Q: What surface does this nanobody cover on its target, nucleoid protein MC1?

The target sequence is: MVREDGKRNFALRDSDGSESSVFSGSTPRQAALKAARRIDDVGESEAAATRYEIQLREKGTDKLHIYEAWAWQSDSPDDKPDWMPGEITEANVAKQGIEHLDEP

The starting nanobody is: EVQLVESGGGLVQPGGSLRLSCAASGFSDDDYSIIGWVRRAPGKGEELVAYIEDGSGRTWYADSVKGRFTISADISKNTAYLQMNSLRVEDTAVYYCARLIRSDLGKKYSDYWGQGTLVTVSS

Co-folded model of the target and the binder:
């Protein structure tokens, strides 16, 4: 279902079919990045980060958007404002596909 | 239009408490952000007091305030708070709310600042 601001809502779906957190985004990738930022298992670098599969159901549809998601601690950019923390949490995602929720 | 508005400053005795608020408007909920409180005492540079990462809720505190100050955020009100307890004369400063935004589209960082709110701790 499309929101008044043109964004869509995506429900985080667990392996047992239950749904929990709702993430908004103009694209499924934006919603996936929001979910990735909540990952507790933060790697020392992007290369060392553990990749997790996340499934986002586009609310109002039967579409599941499938992403790999990972998060890591990164040094802040050299040109950062003086108040900015020296390290920040970064996240990334990689699209794996779309599936439809039909019972077998 | 992006705005940050601080409030809650004032005159308080040592040992007292104040709660600062930072109300934000015009920010996209798609942007990653860090919300921080920075203070400037007379004749001194800026000191990052505390920050909170949006989404994860991770916090950080300067050693000078650890155990006395608590940063929090109320997403439904788009407002961040700094609870300041056990205030000391050396906490006297103008306190600024700052928000660091990272756009996912360009990995660009931008910071935004409020106008500041004065906290005076004096007997």
């Amino acid at each position: 279902m499309v929101r008044e601001d043109g964004k869509r809502n995506f429900a985080l779906r667990d392996s047992d079919g239950s749904e929990s957190s709702v993430f908004s985004g103009s694209t499924p990738r934006q919603a996936a990045l929001k979910a990735a930022r909540r990952i507790d298992d933060v790697g020392e670098s992007e290369a060392a980060a553990t990749r997790y599969e996340i499934q986002l159901r586009e609310k109002g549809t039967d579409k599941l958007h499938i992403y790999e998601a990972w998060a890591w601690q990164s040094d802040s950019p050299d040109d950062k404002p003086d108040w900015m923390p020296g390290e920040i949490t970064e996240a990334n995602v990689a699209k794996q596909g779309i599936e439809h929720l039909d019972e077998p | 239009e992006v705005q940050l508005v601080e409030s809650g400053g004032g005159l308080v005795q040592p040992g007292g408490s104040l709660r600062l608020s930072c109300a934000a408007s015009g920010f996209s909920d798609d942007d990653y952000s860090i919300i921080g409180w920075v203070r400037r005492a007379p004749g001194k540079g800026e000191e990052l007091v505390a920050y909170i990462e949006d989404g994860s809720g991770r916090t950080w505190y300067a050693d000078s305030v650890k155990g006395r100050f608590t940063i929090s955020a109320d997403i439904s009100k788009n407002t961040a708070y700094l609870q300041m307890n056990s205030l000391r004369v050396e906490d006297t400063a103008v306190y600024y709310c700052a928000r660091l935004i990272r756009s996912d589209l360009g990995k660009k960082y931008s910071d935004y600042w409020g106008q500041g709110t004065l906290v005076t701790v004096s007997s």

A: It covers a basic helix carrying K34 and R37, a loop containing W83 and M84, and the strand from I88 to E90. Numbering is sequential along each chain, with no antibody scheme. All structures and binding outcomes here are computed, not measured.

Q: What happens with E53D and Y109D?

A: In CDR2, E53 hydrogen-bonds to target T89, while Y109 in CDR3 rests against target P77, M84 and I88. The candidate comes out about level in the prediction, so the start remains the working design. Neither aspartate holds a steady contact, but binder I34 gains one with target W83, which may compensate.

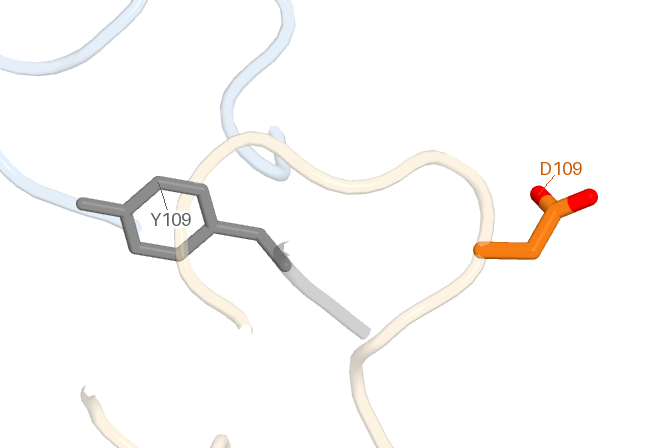
Y109D with the old binder overlaid on the new pose, old side chain gray and new orange; target residues, blue in close-ups, are too distant to appear. The close-ups each come from a single predicted structure, whose polar contacts are dashed; some don't hold up in repeat predictions, and the text doesn't count them.

Q: And R99L with D111F, both in CDR3?

A: R99 grazes target W83; D111 hydrogen-bonds to it and touches target P81. Predicted affinity is essentially unchanged, and neither mutation is kept. L99 has no stable partner, while F111 lies against target P81, W83 and M84, perhaps trading the hydrogen bond for nonpolar contact.

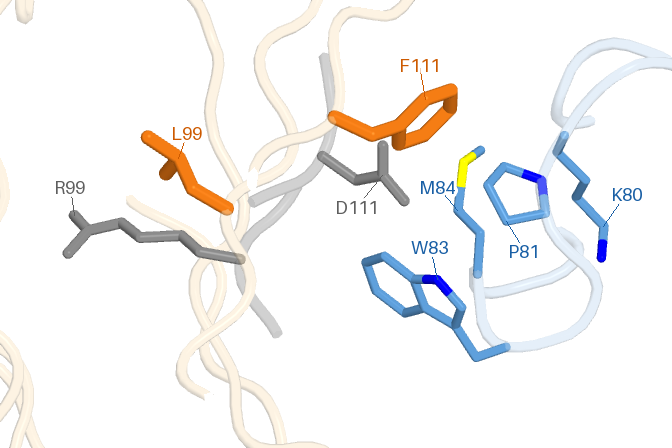
D111F and R99L beside target K80, P81, W83 and M84.

Q: What about R102K with D111I?

A: R102 in CDR3 forms a salt bridge with target E90, and D111 bonds to target W83. This candidate is less likely to bind, by the model. It cannot be placed reliably, so contacts offer no explanation.

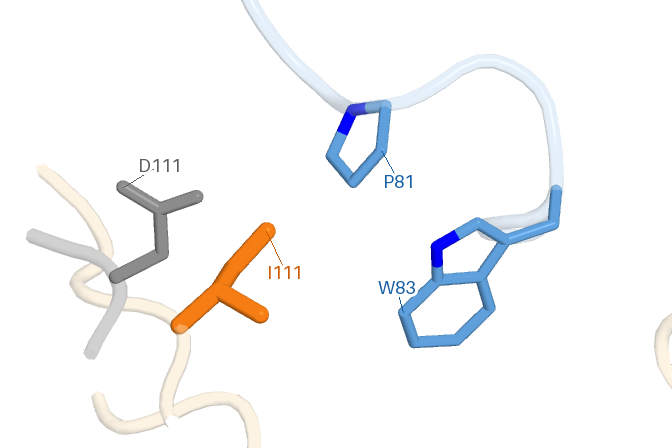
D111I with target P81 and W83.

Q: How do S28N, D54E and G55E fare?

A: S28 in CDR1 brushes target K7. In CDR2, D54 has no steady partner and G55 only just reaches target R38. Predicted affinity rises sharply, and this becomes the working design. N28 hydrogen-bonds to K7, E54 stays free, and E55 lies along target K34 and R37 while pairing with R38. An acid reaching this basic helix plausibly helps, though no mutation is tested alone.

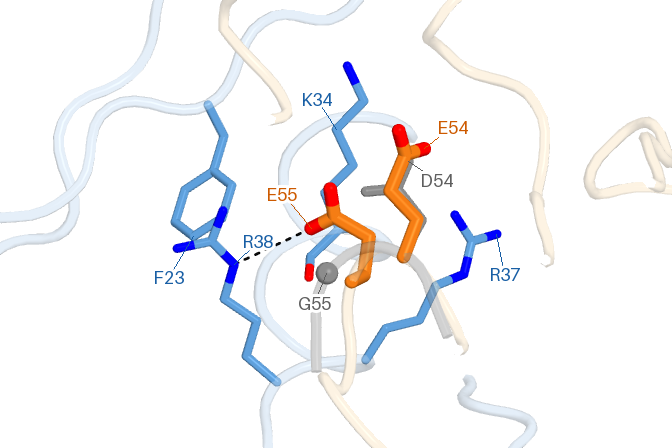
G55E and D54E near target F23, K34, R37 and R38.

Q: What do S56E and Y109N do?

A: S56 in CDR2 skims target R37 and T89; Y109 covers target P77, M84 and I88. The candidate comes out far behind in the prediction. E56 bridges to R37, but N109 makes only glancing contacts, and binder Y32 and E53 lose hydrogen bonds to T89. Those losses together may outweigh the new charge pair.

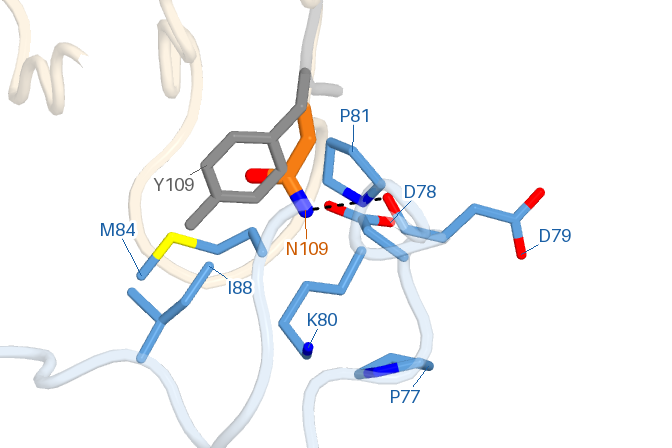
Y109N with target P77 through P81, M84 and I88.

Q: And D29E with I34T, in CDR1?

A: D29 pairs with target K7 and has a backbone hydrogen bond to target K34; I34 touches target I88. Predicted affinity falls steeply. E29 keeps the salt bridge but loses the backbone bond, and T34 shifts to target M84. The longer acid may displace the loop, or polar threonine may suit the hydrophobic patch poorly.

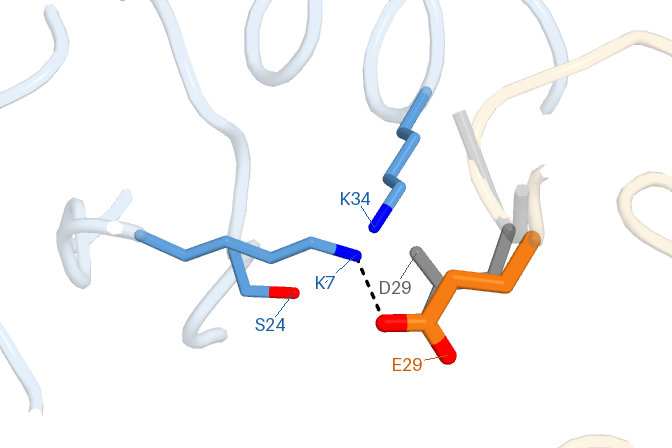
D29E with target K7, S24 and K34.

Q: What comes of I34W with R58L?

A: I34 sits against target I88, and R58 in CDR2 hydrogen-bonds to target T89. By the model, binding becomes far less likely. No dependable pose emerges, so crowding by tryptophan is only a guess.

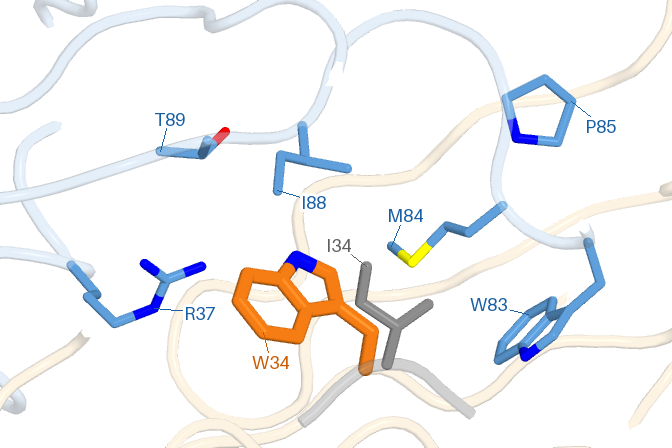
I34W among target R37, W83, M84, P85, I88 and T89.

Q: How about Y32V with L100A?

A: Y32 in CDR1 leans on target R37 and bonds to the backbone of target T89. L100 in CDR3 touches target P81, W83 and M84. The candidate comes out ahead in the prediction and becomes the working design. V32 retains R37, A100 retains W83 and M84, and binder I34, E53 and E55 gain packing. Smaller side chains may let their neighbors settle closer, although CDR1 gives up some hydrogen bonds.

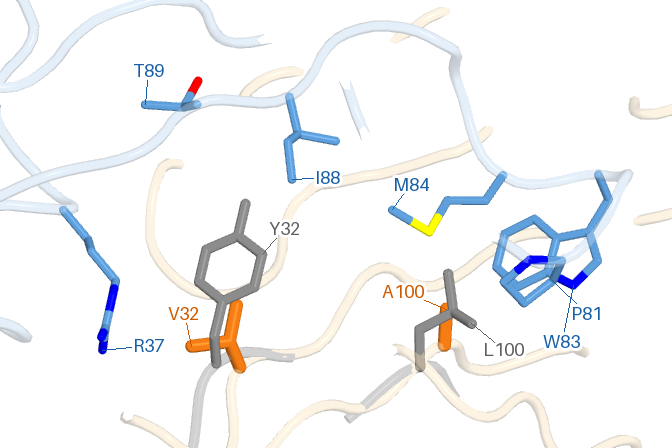
L100A and Y32V with target R37, P81, W83, M84, I88 and T89.

Q: What follows from D30L, A98Y and D111L?

A: D30 in CDR1 pairs with target K7 and K34. A98 in CDR3 touches target W83, to which D111 hydrogen-bonds. There is a large fall in predicted affinity. L30 has no lasting contact, while Y98 and L111 meet W83 without that bond, and binder I34 loses W83 and I88. Lost charge pairing and crowding around W83 are both plausible causes.

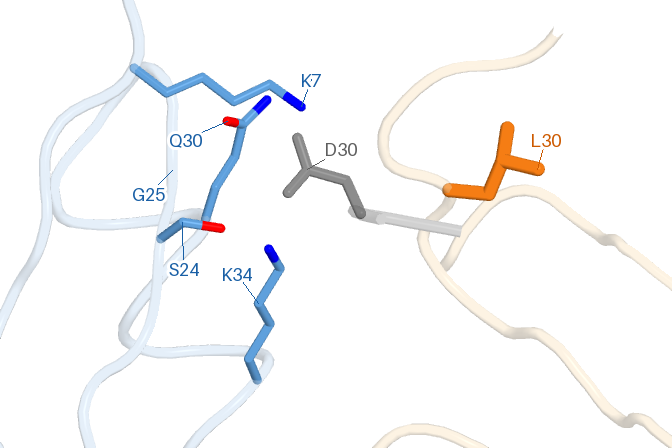
D30L near target K7, S24, G25, Q30 and K34.

Q: And D104E with Y109F?

A: D104 in CDR3 bridges to target R37; Y109 still lies on target P77, M84 and I88. The model makes this candidate more likely to bind, and both mutations join the working design. E104 pairs with target R29 and touches Q30 and L33 on the same helix. F109 keeps the ring's contacts, suggesting the hydroxyl is dispensable. Binder D29 and D30 also regain hydrogen bonds, so the benefit may be spread out.

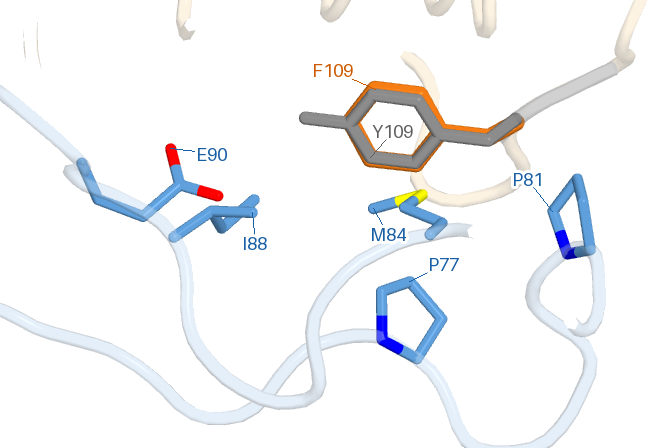
Y109F with target P77, P81, M84, I88 and E90.

Q: What about D29N with F109H?

A: D29 pairs with target K7 but also lies near the like-charged target D5. F109 occupies the target's P77, M84 and I88 patch. Predicted affinity falls. N29 hydrogen-bonds to K7 instead, and H109 touches only target P81. Any relief of repulsion seems too small to offset the lost salt bridge and nonpolar packing.

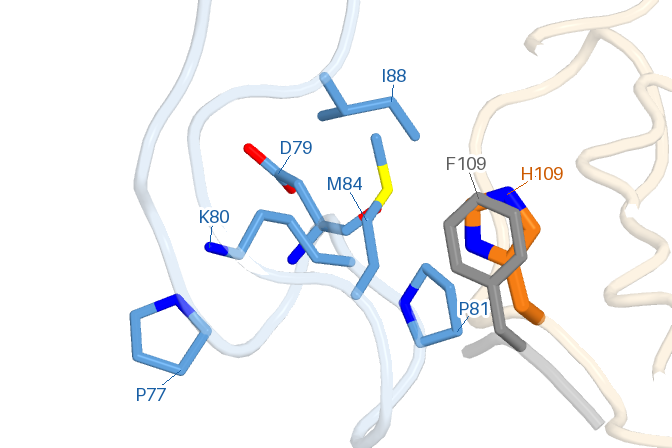
F109H beside target P77, P81, M84 and I88.

Q: How do E53K, R102Y and F109T turn out?

A: E53 lies against target I88 and hydrogen-bonds to both side chain and backbone of target T89. R102 pairs with target E90, though close to target R37, and F109 covers its nonpolar patch. The prediction puts this candidate far behind. Its placement is uncertain, leaving the cause unresolved.

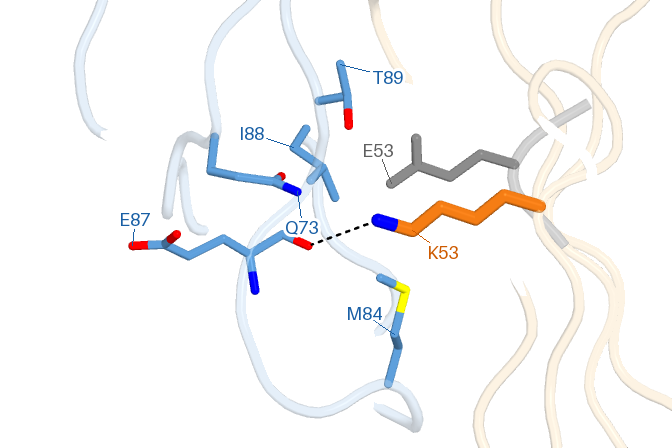
E53K with target Q73, M84, E87, I88 and T89.

Q: What happens with S56Y and A98W?

A: S56 touches target T89, and A98 touches target W83. The candidate is much less likely to bind, by the model. Y56 adds packing and bonds to the backbone of target T89 and A91, and W98 still meets W83. However, binder N28, D29 and D30 each lose a hydrogen bond, so the added bulk may shift CDR1.

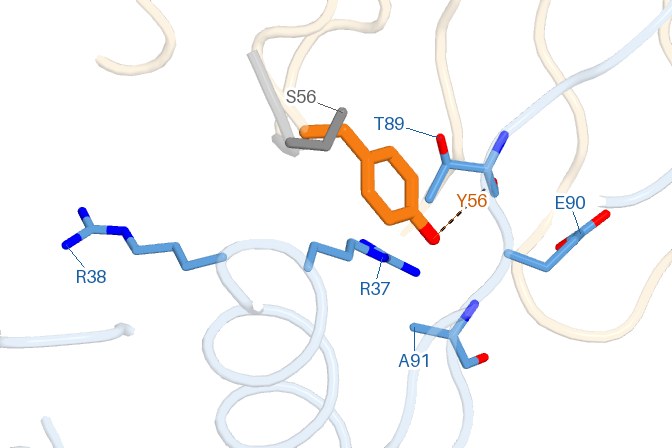
S56Y with target R37, R38, T89, E90 and A91.

Q: And E55D, S56R and R99F?

A: E55 spans target K34, R37 and R38, S56 touches target T89, and R99 grazes target W83. Predicted affinity drops a long way. D55 bridges to R37 rather than R38 and loses K34, R56 bonds to the backbone of target R37 and I39, and F99 remains marginal. A shorter acid with a positive neighbor probably fits the basic helix less well.

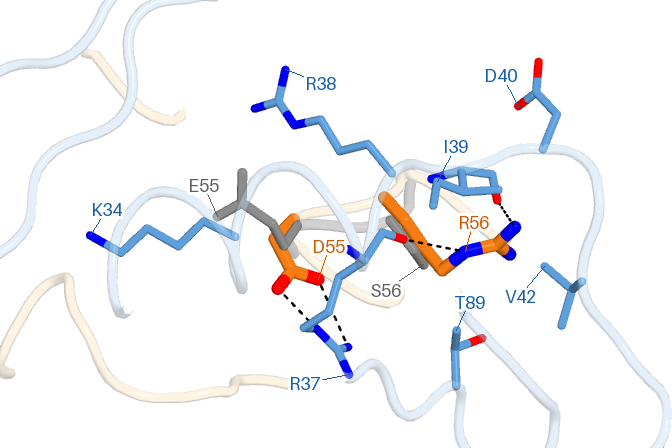
E55D and S56R near target K34, R37, R38, I39 and T89.

Q: What do D30F and F109G do?

A: D30 pairs with target K7 and K34 and hydrogen-bonds to target S26 and Q30. F109 rests on target P77, M84 and I88. This candidate lands far behind in the prediction. F30 touches target S24 and makes a backbone bond to K34, but the salt bridges vanish, and G109 holds nothing steadily. Weakening both regions at once is the likely reason.

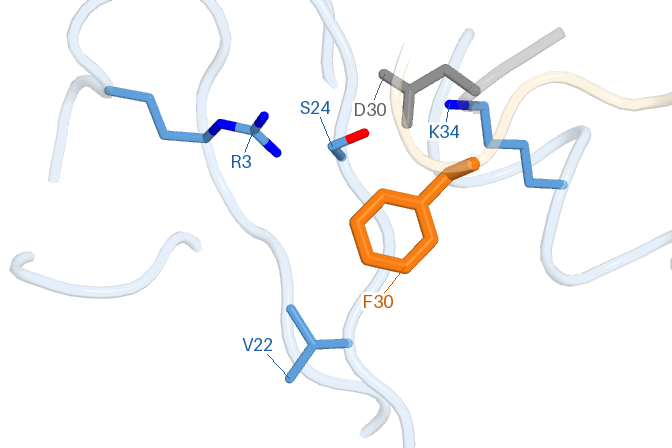
D30F with target R3, V22, S24 and K34, the old binder overlaid on the new pose.

Q: How does E53D fare alongside R99H?

A: E53 holds target I88 and T89, while R99 hardly reaches target W83. Predicted affinity falls greatly. D53 leaves the strand to pair with target R37, which binder E55 stops touching; H99 stays peripheral. Since E53D is tolerated in the first candidate, its cost may depend on having E55 nearby, or R99H may contribute.

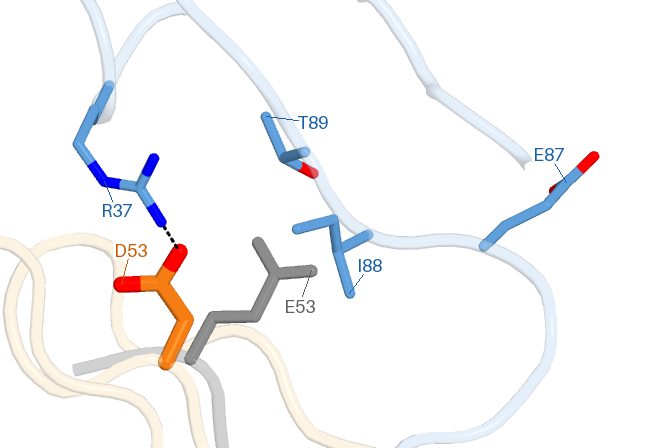
E53D with target R37, E87, I88 and T89.

Q: What about E53Q, E55L and K108E?

A: E53 bonds to target T89, E55 pairs with target R38, and K108 in CDR3 brushes target D79. By the model, this candidate is far less likely to bind. Q53 keeps the bond to T89's backbone but not its side chain, L55 touches only target R37, and E108 puts a negative charge beside D79. Poorer charge matching is a reasonable explanation.

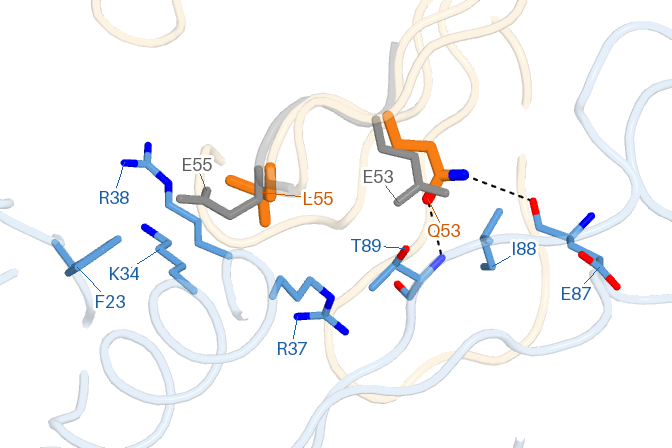
E53Q and E55L with target K34, R37, R38, I88 and T89.

Q: Which design is best overall?

A: The working design carrying S28N, Y32V, D54E, G55E, L100A, D104E and Y109F. It comes out far ahead of the start in the prediction, with a confidently modelled interface.

Its sequence is: EVQLVESGGGLVQPGGSLRLSCAASGFNDDDVSIIGWVRRAPGKGEELVAYIEEESGRTWYADSVKGRFTISADISKNTAYLQMNSLRVEDTAVYYCARAIRSELGKKFSDYWGQGTLVTVSS

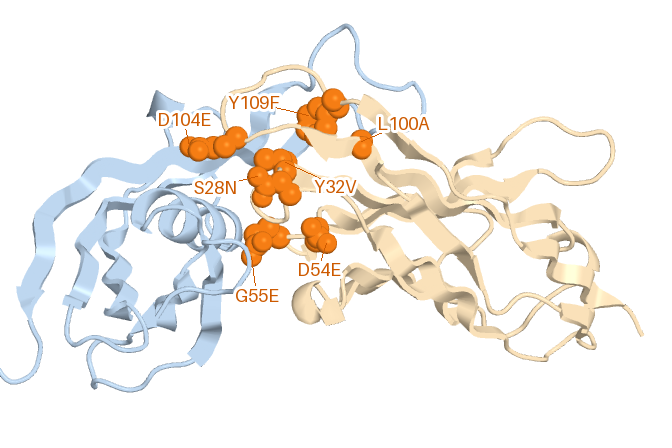
The final complex, with the target pale blue, the binder pale orange and side chains that differ from the start as orange spheres.

Q: So what does MC1 want from a binder?

A: The predictions favor well-placed acids facing its basic surface: binder D29 and D30 at target K7 and K34, binder E55 at target R38, and binder E104 at target R29. Binder N28 and E53 add hydrogen bonds to target K7 and T89, and binder R102 pairs with target E90.

They also favor nonpolar cover over target W83, M84 and I88, supplied by binder I34 and F109, small alanines at 98 and 100, and framework L48 and W113, with binder D111 bonding to W83.

They disfavor candidates with hydrophobic residues at binder positions 30 or 55, bulk at 56 or 98, or replacements for I34. Losing E53 or the benzene ring at 109 is tolerated only in the starting design. Because the mutations come in groups, these preferences for single positions remain inferences.